Client: A tyrosine stands out amid the isoleucines and alanines of this site, on a DUF4296 domain-containing protein from Arenibacter.

The target sequence is: MKKYLVAFSMVFMFSCGQKKVIEKPANLIPEKEMSDILYDVAILNAAKAINTSILQEQEIDPMAYIYAKYEIDSLQFVKSDAYYASIPLIYENIYTSVETRLVEAQKVIDDEKLKKKEEDSNKSKESLKKATNK

The starting minibinder, 91 residues long, is: DDDDEEEEEELERDYEEIIRLMQEGSPAARRRVIQIILRMAQGVPLGDDKAKRRIKRIRSELKRRLPDFKDVSKEAEDVIKELLQRILKEN

Modelled complex:
Amino acid sequence: MKKYLVAFSMVFMFSCGQKKVIEKPANLIPEKEMSDILYDVAILNAAKAINTSILQEQEIDPMAYIYAKYEIDSLQFVKSDAYYASIPLIYENIYTSVETRLVEAQKVIDDEKLKKKEEDSNKSKESLKKATNK
Amino acid sequence: DDDDEEEEEELERDYEEIIRLMQEGSPAARRRVIQIILRMAQGVPLGDDKAKRRIKRIRSELKRRLPDFKDVSKEAEDVIKELLQRILKEN
């Protein structure tokens, strides 16, 4: 029993000690910019998922749009993504940041819609009071 | 391969969660549905034929599984359109 526990621990340590990592590209997309790219990609993909007409009406090619906006190419993006993916903590942080930003952006939109509805309702009530105040 | 099967199982769980939230029908549940759709779209690989087929499948499955999704689909579309307009203006 104890002999197997020691052997198991040694195997576990080797599993944690990845020796060969993907080399950092010379033109690595900075982590912040990678997060910005993936945020935009999520929105473009969501548009395609909910209604393909959204992007067709804008005449947007999603990947061509991304590459032009961030002044990158597909090889640079693929190499940068592979590098960050090889470092699970960093990759998880990037994707968590994107999800948080999407949730916050949705909340901002929802709050703006609620504020506008309240303003329209108050304007209606004010107009009604004005009409009846005679 | 095994990664594809695991991804399909995760998508299946997401569809089931969306169905439960749609049956609840509260405003909070509808907001959560939109968040799940955005998260599903976040996990899709960029730019290849497999990614295109997956997005098409997500769209088809949402329409098929949620026949009374029309009002929430409209709300989700409006939010996604607004998000899209905001990123387009950043250029």
């Amino acid at each position: 029993m104890k002999k197997y526990l020691v052997a198991f621990s040694m195997v576990f340590m080797f599993s944690c000690g990845q020796k060969k990592v993907i080399e950092k590209p010379a033109n690595l997309i900075p982590e912040k910019e990678m997060s910005d790219i993936l945020y935009d990609v999520a929105i473009l993909n969501a548009a395609k998922a909910i209604n393909t007409s959204i992007l067709q009406e804008q005449e947007i090619d999603p990947m061509a749009y991304i590459y032009a906006k961030y002044e990158i190419d597909s090889l640079q993006f693929v190499k940068s993504d592979a590098y960050y993916a090889s470092i699970p903590l960093i990759y998880e942080n990037i994707y968590t940041s994107v999800e948080t930003r999407l949730v916050e952006a949705q909340k901002v939109i929802d709050d703006e819609k609620l504020k506008k509805k309240e303003e329209d309702s108050n304007k209606s009530k004010e107009s009604l009071k004005k009409a009846t105040n005679k | 391969d095994d990664d594809d099967e695991e991804e399909e199982e995760e998508l299946e769980r997401d569809y089931e969660e969306i169905i439960r939230l749609m049956q609840e029908g509260s405003p909070a549940a509808r907001r959560r549905v939109i968040q799940i759709i955005l998260r599903m779209a976040q996990g899709v690989p960029l730019g290849d034929d497999k990614a295109k087929r997956r997005i098409k499948r997500i769209r088809s499955e949402l329409k098929r599984r949620l026949p009374d999704f029309k009002d929430v689909s409209k709300e989700a579309e409006d939010v996604i359109k607004e998000l899209l307009q905001r990123i387009l203006k950043e250029n």

How do they meet?

Consultant: That tyrosine, target Y65, meets the binder's C-terminal end. Binder helix 4 lies along a largely hydrophobic, helical surface, with helices 2 and 3 adding contacts. Every structure and outcome here is computed rather than measured.

Client: In what direction, if any, would K52R move predicted binding?

Consultant: It stays put. Neither lysine nor arginine at this helix 3 position holds a steady target contact, so the starting design remains the baseline.

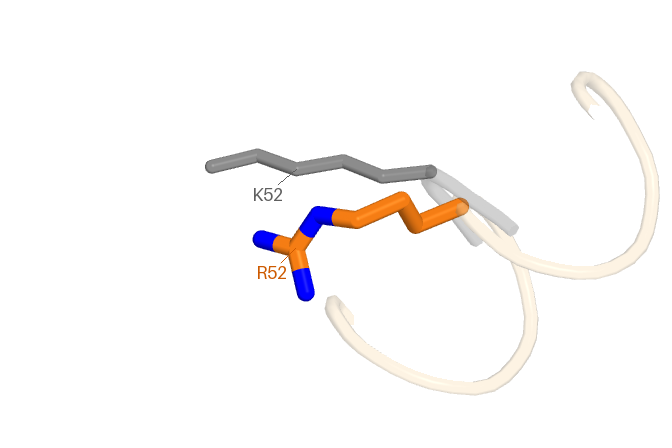
K52R, with no target residue near enough to draw; close-ups show old side chains in gray, new ones in orange and target residues in blue. Throughout, dashed lines are the polar contacts of just the one model drawn; only those that persist from model to model count as bonds in the text.

Client: Is I55F expected to increase affinity?

Consultant: Yes, an increase is expected. In helix 3, isoleucine rests against target N45, K48 and A49; phenylalanine covers A49 and I50, nonpolar partners that plausibly suit its ring. The pose also shifts, and binder A41 loses its backbone hydrogen bond to target N45, so the gain may not be purely local. I55F enters the baseline.

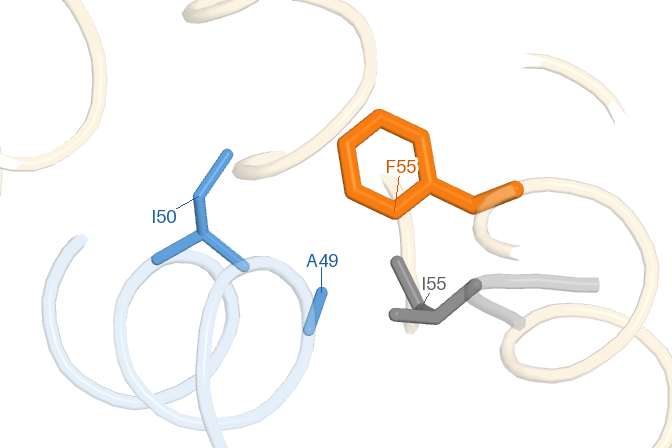
I55F beside target A49 and I50, with the old binder laid onto the new pose.

Client: Would Q85N strengthen the modelled grip?

Consultant: No, it weakens it. Both amides, in helix 4, only graze target Q58. Elsewhere, binder R59 loses contact with target I50 while other contacts form, leaving no clear explanation. Glutamine stays.

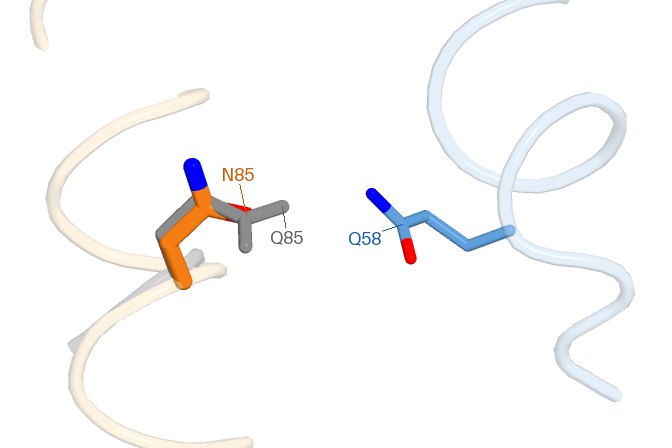
Q85N near target Q58.

Client: Which direction does predicted affinity move with L84M?

Consultant: Sharply downward. This helix 4 leucine sits against target I43 and L55. Methionine keeps L55, loses I43 and reaches L44, I54 and Q58. Although it touches more, its long, flexible chain probably fits less snugly than branched leucine, which stays.

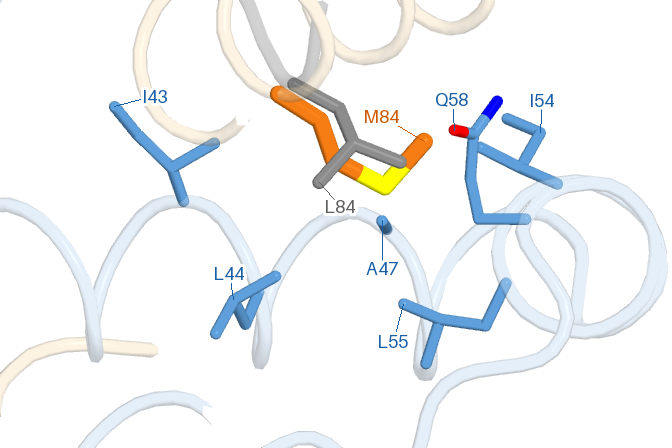
L84M among target I43, L44, I54, L55 and Q58.

Client: Does K52R, on the present baseline, impair predicted binding?

Consultant: No, it improves it. Lysine only brushes target K48 and T52, whereas arginine lies against K48 and A49, despite sharing K48's positive charge. Binder R59 also gains a hydrogen bond to the backbone of target A49. The pose that comes with F55 may be what brings this position within useful reach. K52R joins the baseline.

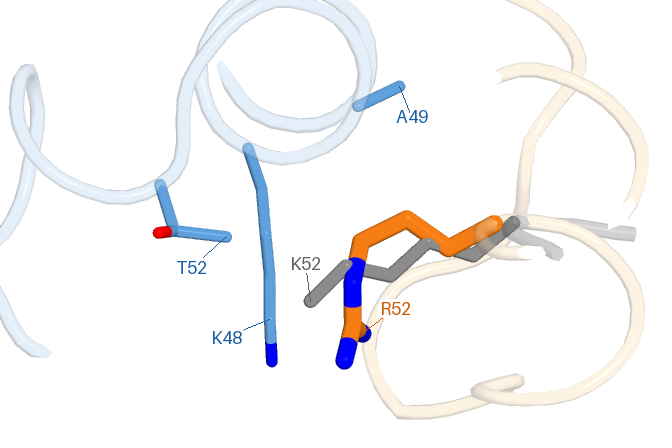
K52R beside target K48, A49 and T52.

Client: Which way, if any, would N91I move computed binding?

Consultant: Neither way. The binder's terminal asparagine hydrogen-bonds to target Y65 and touches Y65 and K69. Isoleucine keeps both contacts without the hydrogen bond, suggesting that bond is dispensable. The baseline stands.

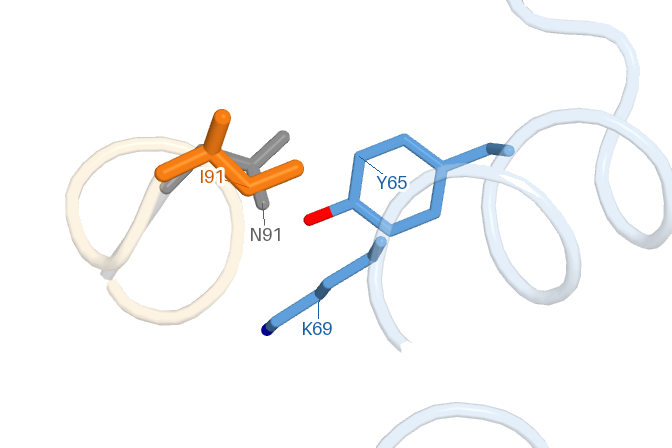
N91I against target Y65 and K69.

Client: Is F55Y expected to raise affinity?

Consultant: No, a large decrease is expected. Both rings cover target A49 and I50, so the contacts alone don't explain it. Tyrosine's hydroxyl may be costly to bury against a nonpolar patch. Phenylalanine stays.

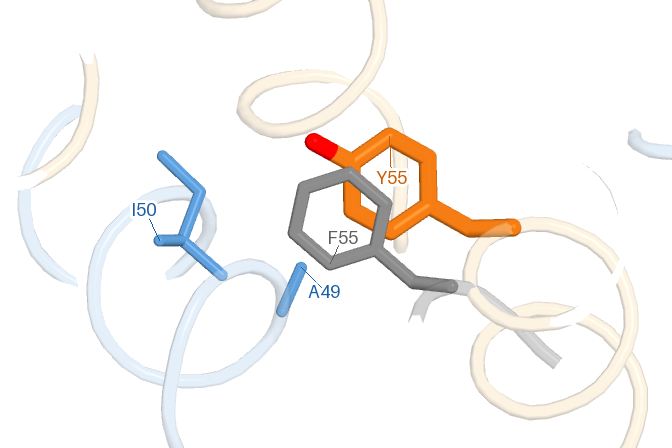
F55Y against target A49 and I50.

Client: Would K81D tighten the predicted grip?

Consultant: No, it weakens it greatly. Lysine in helix 4 leans on target I54. Aspartate keeps that contact and adds a hydrogen bond to target T52, while binder Q42 loses its backbone hydrogen bond to target N45. A short, negatively charged side chain may be poorly suited to lying beside I54. The replacement is dropped.

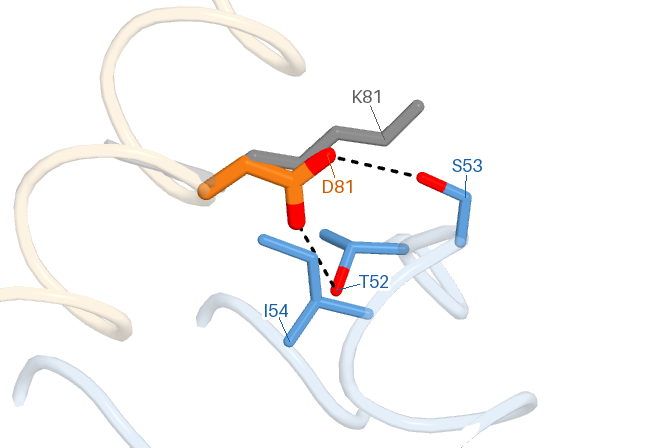
K81D near target T52, S53 and I54.

Client: Where does modelled affinity go with A41V?

Consultant: Steeply downward. Alanine in helix 2 meets target A46, and valine reaches A49 too. The helices probably approach too closely here for a branched side chain, which also favors helix less. Alanine stays.

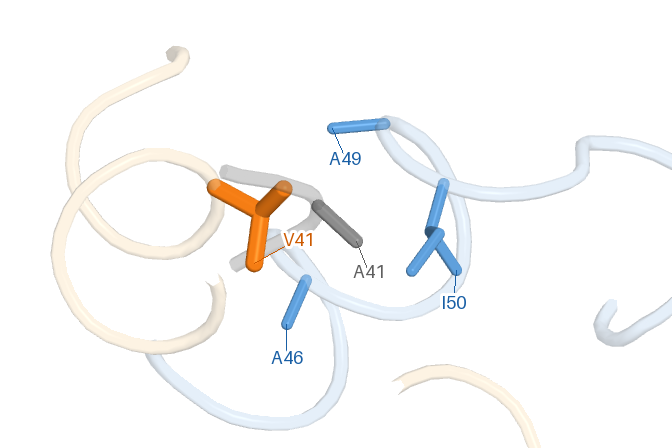
A41V beside target A46, A49 and I50.

Client: Does K81V impair predicted binding?

Consultant: No, binding is left intact. Valine rests on target I54 just as lysine does. That suggests aspartate's penalty comes from its carboxylate rather than from shortening the side chain or removing the positive charge. The baseline keeps lysine.

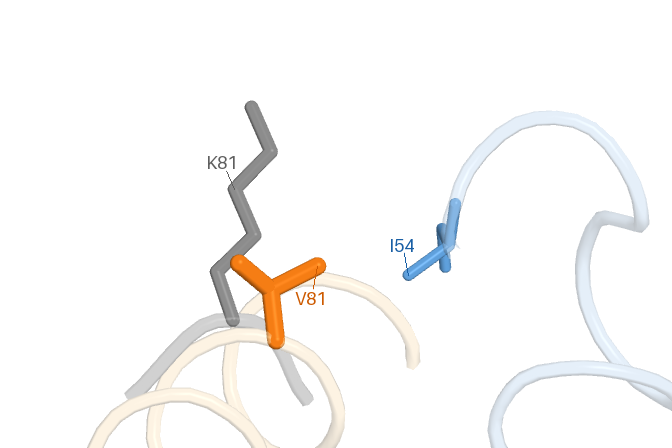
K81V against target I54.

Client: In what direction would R31H move predicted binding?

Consultant: It stays about level. Arginine in helix 2 only skims target Q106 and D110, while histidine touches D110 and hydrogen-bonds to it. Such a peripheral bond may do little more than replace bonds to water. Arginine stays.

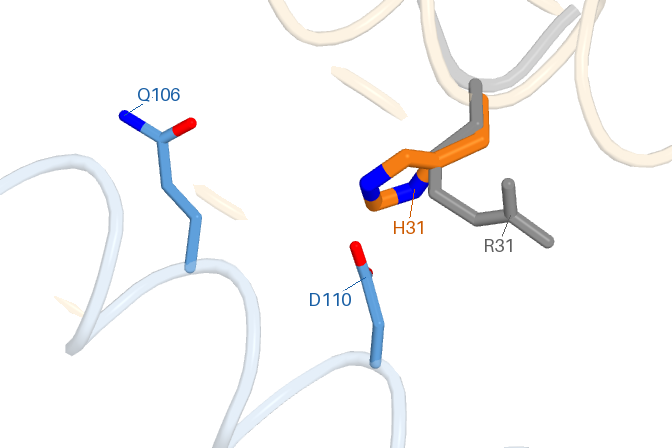
R31H near target Q106 and D110.

Client: Is I80V expected to increase affinity?

Consultant: No, little change is expected. Both side chains, in helix 4, nestle against target A46, A47 and I50. Valine apparently covers this hydrophobic patch adequately with one carbon fewer. The baseline is unchanged.

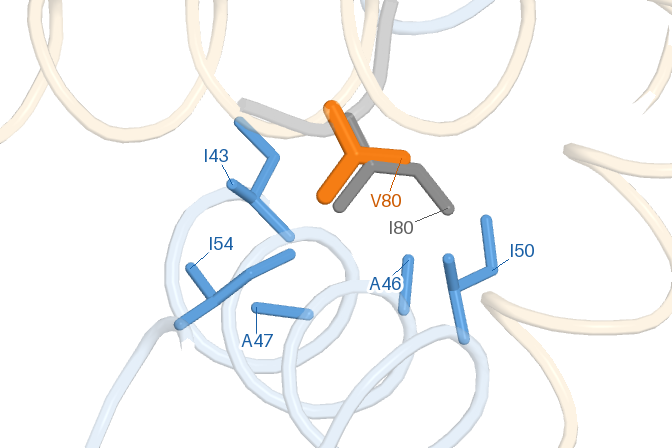
I80V among target I43, A46, A47, I50 and I54.

Client: Would E82D strengthen the computed grip?

Consultant: No, it stays roughly where it is. Either acid in helix 4 touches target I109. Aspartate also sits near the negatively charged target E112, at no evident cost. Glutamate stays.

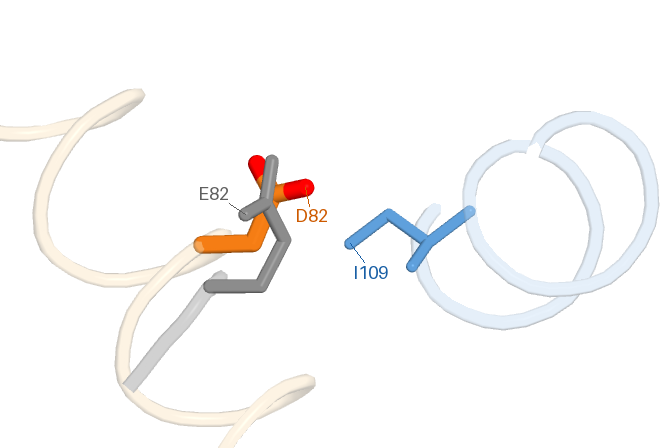
E82D beside target I109.

Client: Which direction does predicted affinity move with L88I?

Consultant: Nowhere much. Leucine in helix 4 touches target I60 and Y65, and isoleucine keeps only I60. Binder E90 also loses its salt bridge to target K69, so this end of the interface seems forgiving. Leucine stays.

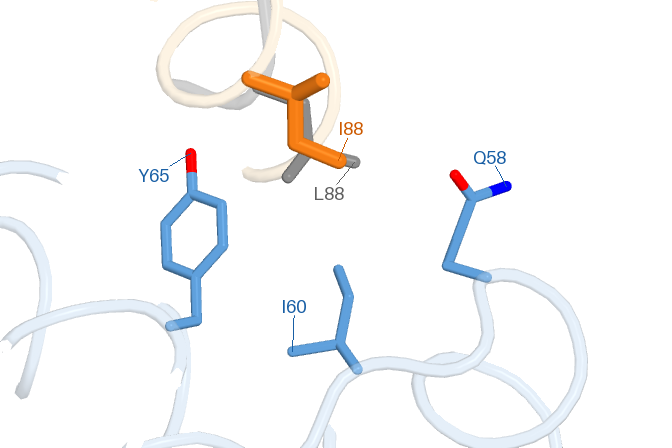
L88I near target Q58, I60 and Y65.

Client: Does L84M impair predicted binding now that the baseline carries R52?

Consultant: Yes, binding is impaired. Leucine sits on target L55, which methionine abandons for I54 and Q58. In both backgrounds methionine loses one of leucine's hydrophobic partners, supporting the idea that shape matters here. Leucine stays.

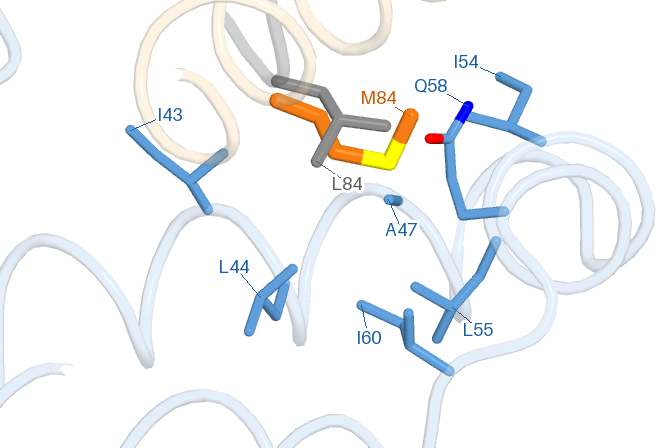
L84M among target I54, L55, Q58 and neighboring residues.

Client: Which way, if any, would K81R move modelled binding?

Consultant: It stays put. Arginine keeps the contact with target I54 and adds a salt bridge to target E57, perhaps too exposed to help. That nearby acid might also contribute to aspartate's penalty. Lysine stays.

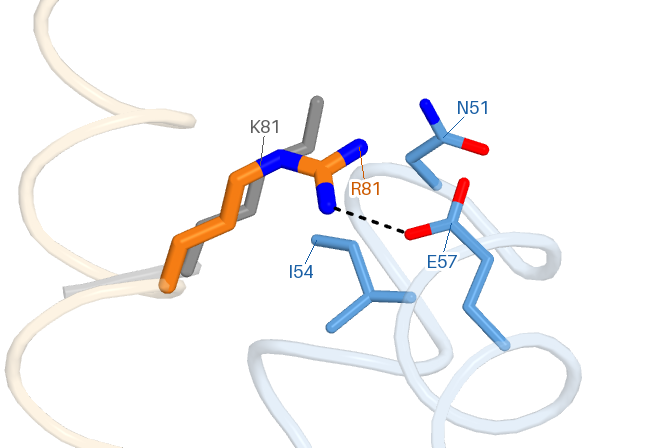
K81R near target N51, I54 and E57.

Client: Which design comes out best overall?

Consultant: The one carrying I55F and K52R. It is predicted to bind far better than the start, with a confidently modelled interface.

Its sequence is: DDDDEEEEEELERDYEEIIRLMQEGSPAARRRVIQIILRMAQGVPLGDDKARRRFKRIRSELKRRLPDFKDVSKEAEDVIKELLQRILKEN

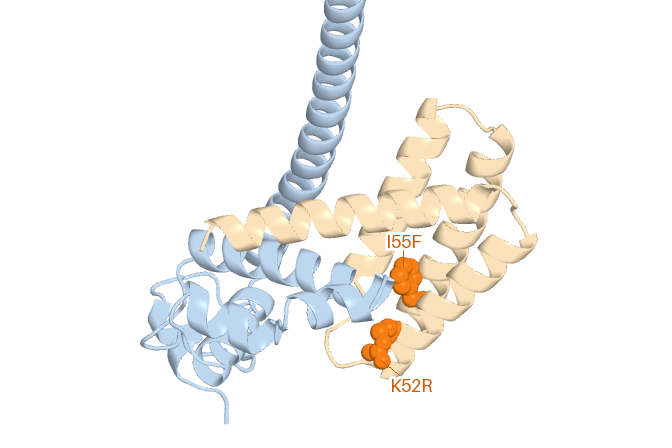
The final complex, with the target pale blue, the binder pale orange and the side chains at I55F and K52R as orange spheres.

Client: What does this target want from a binder?

Consultant: The predictions favor close nonpolar packing around target A46, A49 and I50. On the binder, that means a small alanine at 41, phenylalanine at 55 and isoleucine or valine at 80. Alongside F55, they prefer arginine at 52, lying against target K48 and A49. On helix 4, they favor leucine at 84, against target L55, and glutamine over asparagine at 85.

Binder L83 and I87 cover target I43, and binder R86 pairs with target E112, though no step tests them. Positions 31, 82, 88 and 91 tolerate the replacements tried, and 81 accepts lysine, arginine or valine.

The predictions argue against valine at 41, tyrosine at 55, aspartate at 81 and methionine at 84. An added hydrogen bond or salt bridge does not by itself improve predicted binding in these steps; the fit against the hydrophobic surface appears to matter more.